The starting design was a 66-residue helical minibinder that sat against a CYTH domain-containing protein from a Crocinitomicaceae bacterium.

Target sequence: MEQALDHLEIEHKFLLDNGFDSLKWIESCRALGPLNEKQLLVKDTYYVPGQDQTWIYRHRYDEEIQQLTVKSRGGDTEVRTEINLDLSGDNQDAKISAFLATLHIEEKHEVVKQIHVFDFPDCEVVQYNARCGDRSVSCLEFEAIAARTVHDALSILERYETALGYDSKRRTKINLFDLLVSGVNAGDQP

Starting sequence: MDFDSPESQAAFIDAVEERFGGAPLSPSDREFAIQFFKMGTLSGLSFDEIVELAAELIELDREERQ

Predicted starting complex, target first:
């Protein structure tokens, strides 16, 4: 059976500007009948190895999860390798430090996100505002879940995007780290 | 390295359990170890490095629960 999808994050991202109507967005998402809805304040710390740009590491802390993640960075931004390590207990700094000491981490960046999540059976739909220092961006993300193939995942994304009024001409292929931390121009939104 | 093969995962778990005198890992420690095996392998660490670190991290969790 398809095991390649076990480690893939398949998502589409849309940058928001000052014309975005959040109340209309919320109403539209709710009208599609999500299984769950939540708002979270999320703290992400990104750890960047100095020599190898293949991987980026993220420690996420929020009200529900604590997680260390490795993600691919330099390739396809919409189909990324992702491995998640769920953390528990009070020794998370020690766990992260021991592992990160084996890598040549040269950069550490703290990002705060305010996220609004709508969970559907086969898609996670998220609106967020993210800030790192003086930089900020606002985005929508559609992430396919439970798909058996990349093709099916992309079909899932298209259905939700169409239903919510977002088409492929509006997508950005620049991942959040590059938009917000590296300063790739797309996110001067206040 | 095929970190998704059952054989590779079983070999890894056996190696970690040897660090605990052969005692079986709990289901939660086993799940943690398998995910850590995958992350460490992608990160370019050797099998022995990943075993050592996984055992260390599991031991830290056990000390917290005491």
């Amino acid at each position: 059976m398809e095991q390649a999808l076990d480690h893939l994050e398949i998502e589409h991202k849309f940058l928001l500007d000052n014309g975005f109507d959040s109340l209309k967005w919320i109403e539209s998402c709710r009208a599609l009948g999500p299984l769950n809805e939540k708002q979270l304040l999320v703290k992400d710390t990104y750890y960047v190895p100095g020599q190898d740009q293949t991987w980026i590491y993220r420690h996420r802390y929020d009200e529900e999860i604590q997680q260390l993640t490795v993600k691919s960075r330099g390739g396809d931004t919409e189909v990324r390798t992702e491995i998640n390590l769920d953390l528990s207990g009070d020794n998370q700094d020690a766990k992260i430090s021991a592992f990160l000491a084996t890598l040549h981490i040269e950069e550490k960046h703290e990002v705060v996100k305010q996220i609004h999540v709508f969970d559907f059976p086969d898609c996670e739909v998220v609106q967020y505002n993210a800030r790192c220092g003086d930089r900020s961006v606002s985005c929508l993300e559609f992430e396919a879940i439970a798909a058996r193939t990349v093709h099916d995942a992309l079909s899932i994304l298209e259905r939700y995007e169409t239903a919510l009024g977002y088409d492929s001409k509006r997508r950005t292929k620049i991942n959040l780290f590059d938009l917000l931390v590296s300063g790739v121009n797309a996110g001067d939104q206040p | 390295m095929d970190f998704d093969s059952p054989e590779s995962q079983a070999a890894f778990i056996d190696a970690v359990e040897e660090r605990f005198g052969g005692a079986p890992l709990s289901p939660s420690d086993r799940e943690f170890a398998i995910q850590f095996f995958k992350m460490g392998t992608l990160s370019g660490l050797s099998f022995d490095e990943i075993v050592e670190l996984a055992a260390e991290l599991i031991e830290l969790d056990r000390e917290e629960r005491q």

The binder's second helix lay across the target's strands, with Met39 among largely nonpolar side chains. Its third helix ran along the target helix bearing Lys95 and Ala98 and reached the loop from Gly89 to Asn91. Near the binder's amino terminus, Phe3 and Asp4 met the target's His7. However believable, the structures and binding effects described here were all computed, not measured.

Round 1 changed Met1 to Val, Gln35 to Asn and Glu52 to Asp, and predicted affinity fell sharply. Only Gln35 had touched the target, grazing Ile83, Asn84 and Leu85. The variant could not be placed reliably, a loss that such light contacts did not explain.

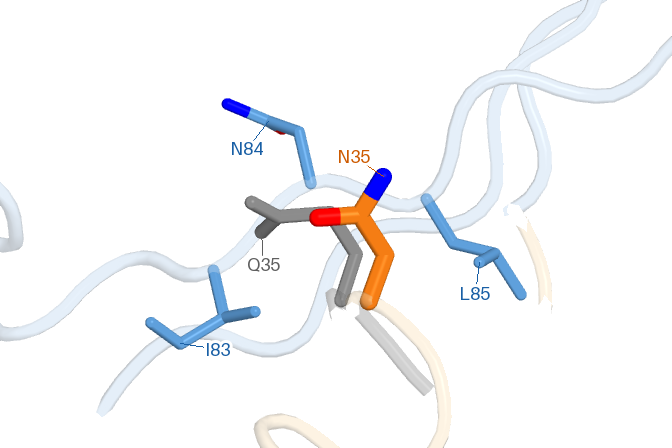
Binder Gln35 to Asn beside target Ile83, Asn84 and Leu85, with the old side chain gray, the new one orange and target residues blue. These views use one predicted model apiece and draw its polar contacts as dashes; a bond that most other predictions lack is treated as absent in the text.

Round 2, Phe36 to Lys with Leu57 to Val, scored far below the starting design, which remained the reference. Phe36 had rested on target Leu85 and Phe99, and Leu57 on target Lys95. No convincing complex emerged, possibly because a charged amine was costly to bury in that nonpolar patch.

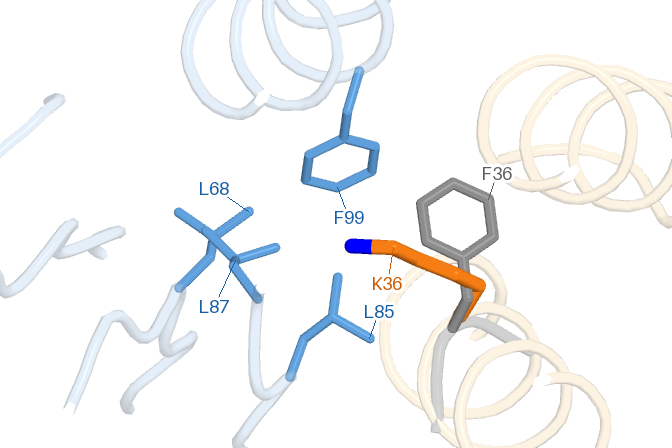
Binder Phe36 to Lys, overlaid on the reference pose near target Leu85 and Phe99.

In round 3, Lys38 to Arg, Leu45 to Arg and Glu64 to Ala were predicted to diminish binding greatly. The original residues had met the target at His7 and Ile83, at Thr102, and along the Gly89 loop, respectively. Alanine could not reproduce Glu64's side-chain hydrogen bonding to that loop, although the variant's uncertain placement left the cause open.

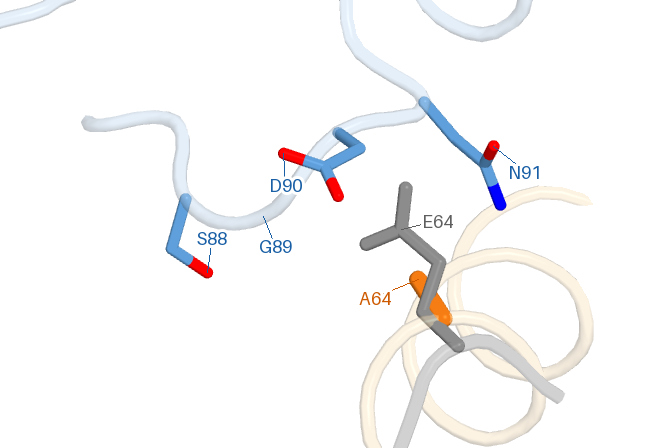
Binder Glu64 to Ala, overlaid on the reference pose beside target Ser88 through Asn91.

Round 4 paired Leu53 to Pro with Glu64 to Lys, giving what was expected to be a much weaker binder. Lysine might have relieved repulsion from target Asp90, yet no dependable binding mode appeared. Proline, which lacks a backbone amide hydrogen, may have distorted the third helix where Leu53 had met target Ala98.

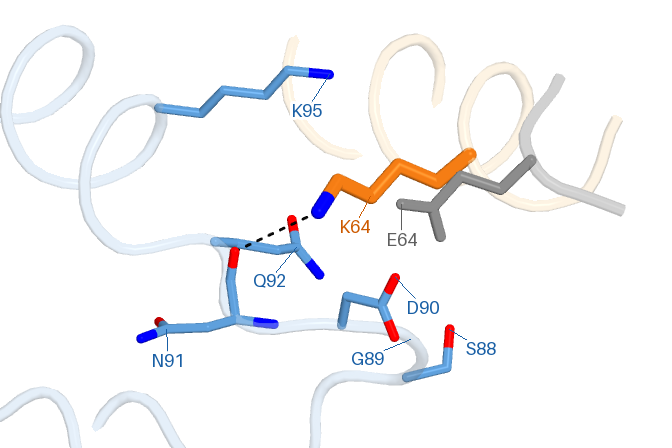
Binder Glu64 to Lys near target Asp90, Asn91 and Lys95.

Leu53 to Met and Glu64 to Gln, in round 5, also scored far below the reference. Methionine suits helices, and glutamine keeps glutamate's shape without its charge, but the binder had no settled position. Either the acid or leucine's branched shape may have mattered.

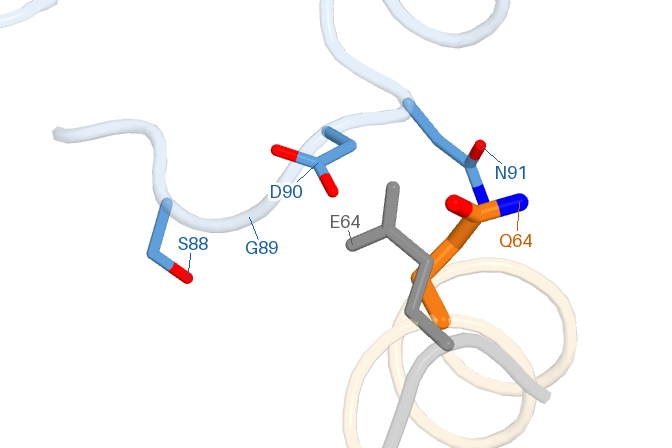
Binder Glu64 to Gln, superimposed on the reference pose beside target Ser88 through Asn91.

Round 6 combined Phe3 to Gln, Phe32 to Met and Glu64 to Asn, and predicted affinity dropped steeply. The rings that had lain against target His7 and Leu85 disappeared along with the acid. Disturbing these separate patches together could explain why no reliable complex formed.

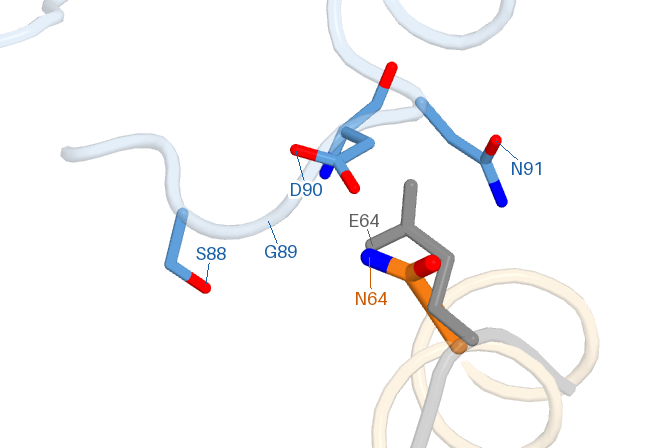
Binder Glu64 to Asn, overlaid on the reference pose near target Asp90 and Asn91.

In round 7, Lys38 to Arg, Leu53 to Tyr and Glu64 to Tyr were expected to reduce affinity severely. Bulky rings may have fitted poorly against target Ala98 and the Gly89 loop, though the variant's position was too doubtful to show this.

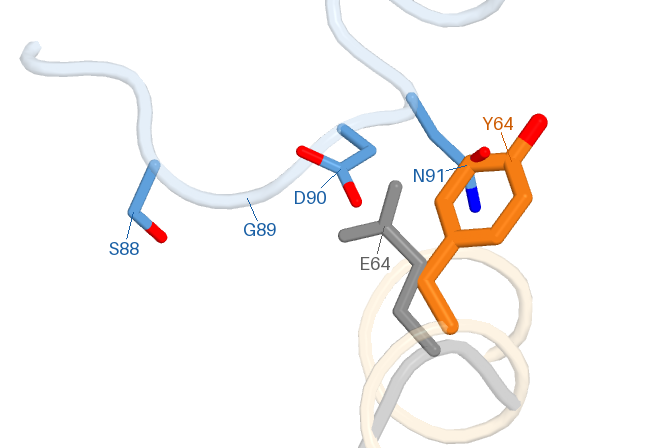
Binder Glu64 to Tyr, superimposed on the reference pose near target Gly89, Asp90 and Asn91.

Round 8 introduced Met39 to Tyr, Leu42 to Glu and Asp61 to Glu, and scored far below the reference. Met39 had nestled among target Leu68, Thr69, Val70, Ile83 and Phe99, Leu42 had leaned on target Trp55 and Ile83, and Asp61 had formed a salt bridge with target Lys95. A rigid ring and a carboxylate probably suited the nonpolar center badly, and no trustworthy arrangement was found.

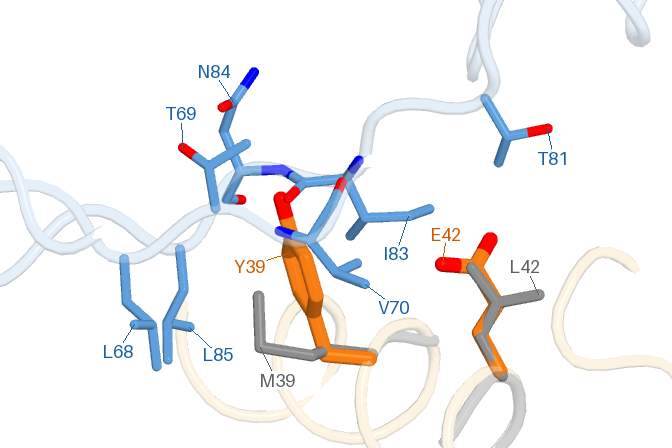
Binder Met39 to Tyr and Leu42 to Glu, overlaid on the reference pose near target Leu68, Val70 and Ile83.

Round 9 brought Ser28 to Arg, Gly40 to Ala and Glu64 to Asp, and predicted affinity rose. Arg28 reached target Ser88 with a hydrogen bond, where serine had made no lasting contact. Ala40, like glycine, only brushed target Phe99, but may have steadied the helix. Asp64 kept the charge and a hydrogen bond to target Asn91, while shedding the other loop contacts and the close approach to Asp90's like charge.

Elsewhere, Phe3 gained contact with target Ile83 and Asp61 bonded to target Ser88, while Leu42 reached target Val70 but lost its backbone hydrogen bond to Trp55. No substitution could be credited alone, and all three passed into the new reference.

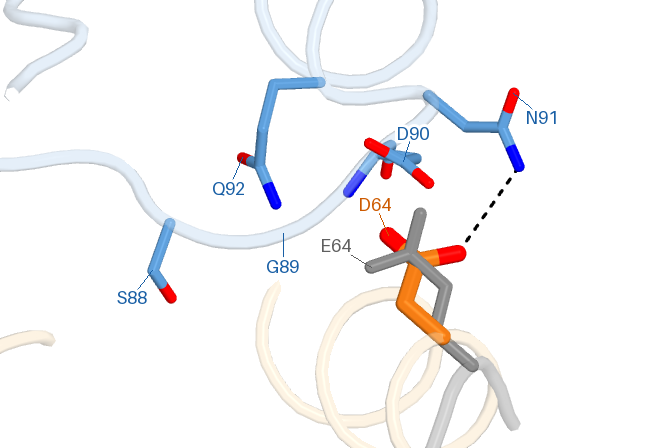
Binder Glu64 to Asp beside target Ser88 through Gln92.

Met39 to Ala with Leu42 to Val, in round 10, was predicted to diminish binding markedly. Both substitutions removed nonpolar bulk from around target Val70 and Ile83, and the binder lost its defined position. A lone methyl group presumably could not fill the space that methionine had occupied.

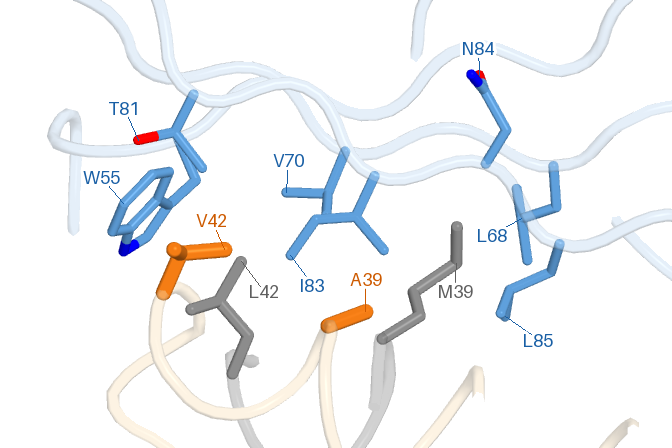
Binder Met39 to Ala and Leu42 to Val near target Trp55, Leu68, Val70 and Ile83.

Round 11 combined Phe36 to Val with Leu42 to Val, and the variant was expected to be a stronger binder. Val36 retained contact with target Leu85 but released Phe99, against which binder Ala40 and Leu53 now settled, with Leu53 also reaching target Thr102. Val42 gave up target Val70 and Thr81, kept Trp55 and Ile83, and restored the backbone hydrogen bond to Trp55.

The smaller side chains may have let the helices seat more closely, outweighing losses such as the bond from Asp61 to target Ser88. Both valines entered the reference, and the tolerance of Val42 here pointed to Ala39 as the likelier problem in round 10.

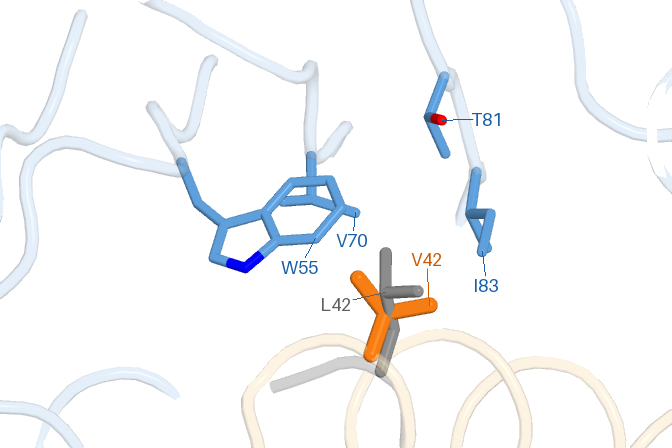
Binder Leu42 to Val among target Trp55, Val70, Thr81 and Ile83.

With Asp4 to Ser and Phe32 to Met in round 12, predicted affinity fell a long way. Asp4's hydrogen bond to target His7 dwindled to a glancing touch, and Met32 merely skimmed target Leu85 and Asp86. Leu57 also parted from target Lys95. Both replacements seemed to loosen the interface, but their shares could not be separated.

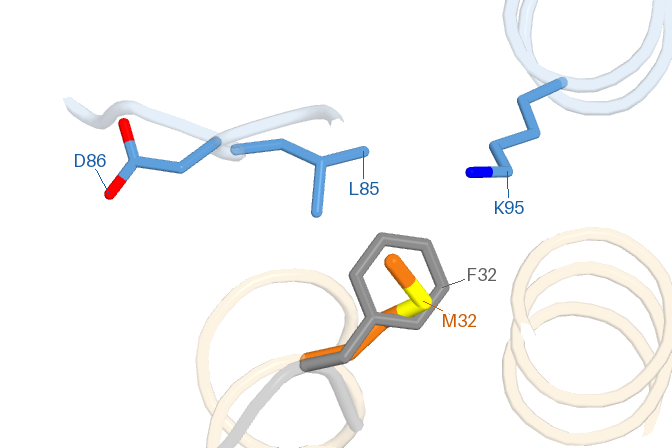
Binder Phe32 to Met with target Leu85, Asp86 and Lys95.

Round 13, comprising Arg19 to Gln, Val36 to Ile and Ala40 to Gly, scored about level with the reference, which was retained. Position 19 had no steady contact in either form, and isoleucine met target Leu85 as valine had. Gly40 nearly lost touch with target Phe99, perhaps offset by a new contact between Val42 and target Val70.

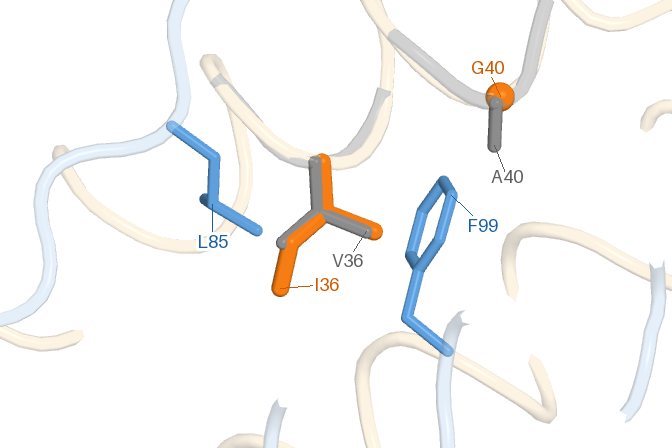
Binder Val36 to Ile and Ala40 to Gly beside target Leu85 and Phe99.

In round 14, Leu60 to Lys and Asp64 to Asn were expected to reduce affinity greatly. In the reference, Leu60 lay against target Ala94 and Lys95, while Asp64 bonded to the target backbone at Asp90 and Asn91 and formed a salt bridge with Lys95. Adding a positive charge and removing a negative one near that lysine may explain why no credible complex remained.

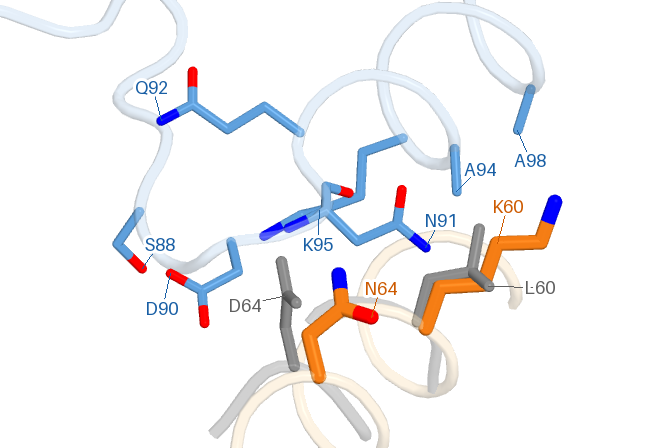
Binder Leu60 to Lys and Asp64 to Asn, overlaid on the reference pose near target Asn91, Ala94 and Lys95.

Round 15 changed Ser43 to Ala and Leu45 to Ala, and scored far below the reference. Ala43 touched target Leu103 and bonded to Tyr57 through its backbone, in place of serine's hydrogen bond, while Ala45 no longer reached target Thr102. Farther away, Gln35 exchanged its hold on target Leu85 and Asp86 for a bond to the backbone of Asn84, suggesting that the helix had shifted unfavorably.

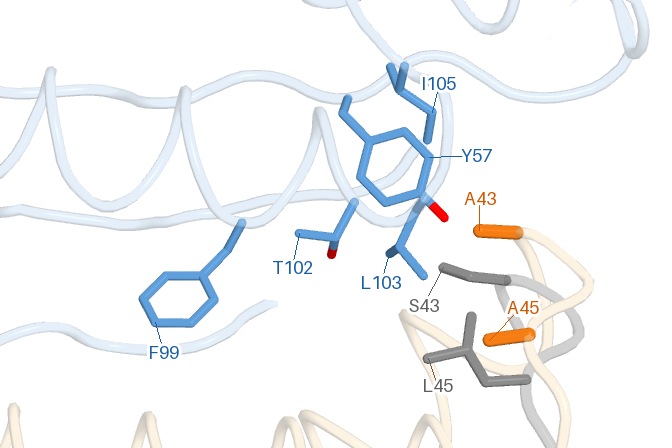
Binder Ser43 to Ala and Leu45 to Ala near target Tyr57, Thr102 and Leu103.

The best design was that of round 11, carrying Arg28, Val36, Ala40, Val42 and Asp64. It had a confidently modelled interface and was expected to be a much stronger binder than the starting design.

Final sequence: MDFDSPESQAAFIDAVEERFGGAPLSPRDREFAIQVFKMATVSGLSFDEIVELAAELIELDREDRQ

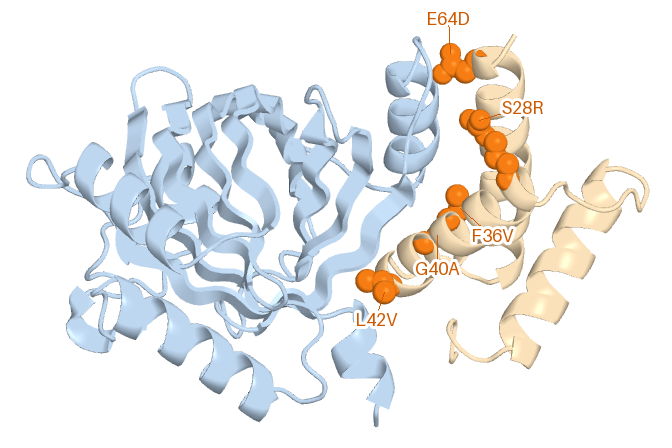
The final complex, with the target pale blue, the binder pale orange and side chains that differ from the start as orange spheres.

Against this target, the predictions favored a nonpolar center built on binder Met39, whose flexible chain spanned the target's strands and Phe99. Around it they favored compact side chains: valine or isoleucine at 36, valine at 42, and alanine or glycine at 40. Phe32, Leu45, Leu53, Leu57 and Leu60 extended the nonpolar face. At the rim, the preferred design offered acids at 61 and 64 to target Lys95, Phe3 and Asp4 to target His7, and hydrogen bonds from Arg28, Gln35 and Ser43 to target Ser88, Asp86 and Tyr57, respectively.

The predictions disfavored designs that put charge into the nonpolar face, shrank or enlarged Met39, placed proline in the third helix, trimmed the rim contacts or removed the acid at 64. Because substitutions always came in groups, each of these preferences remained an inference from combinations.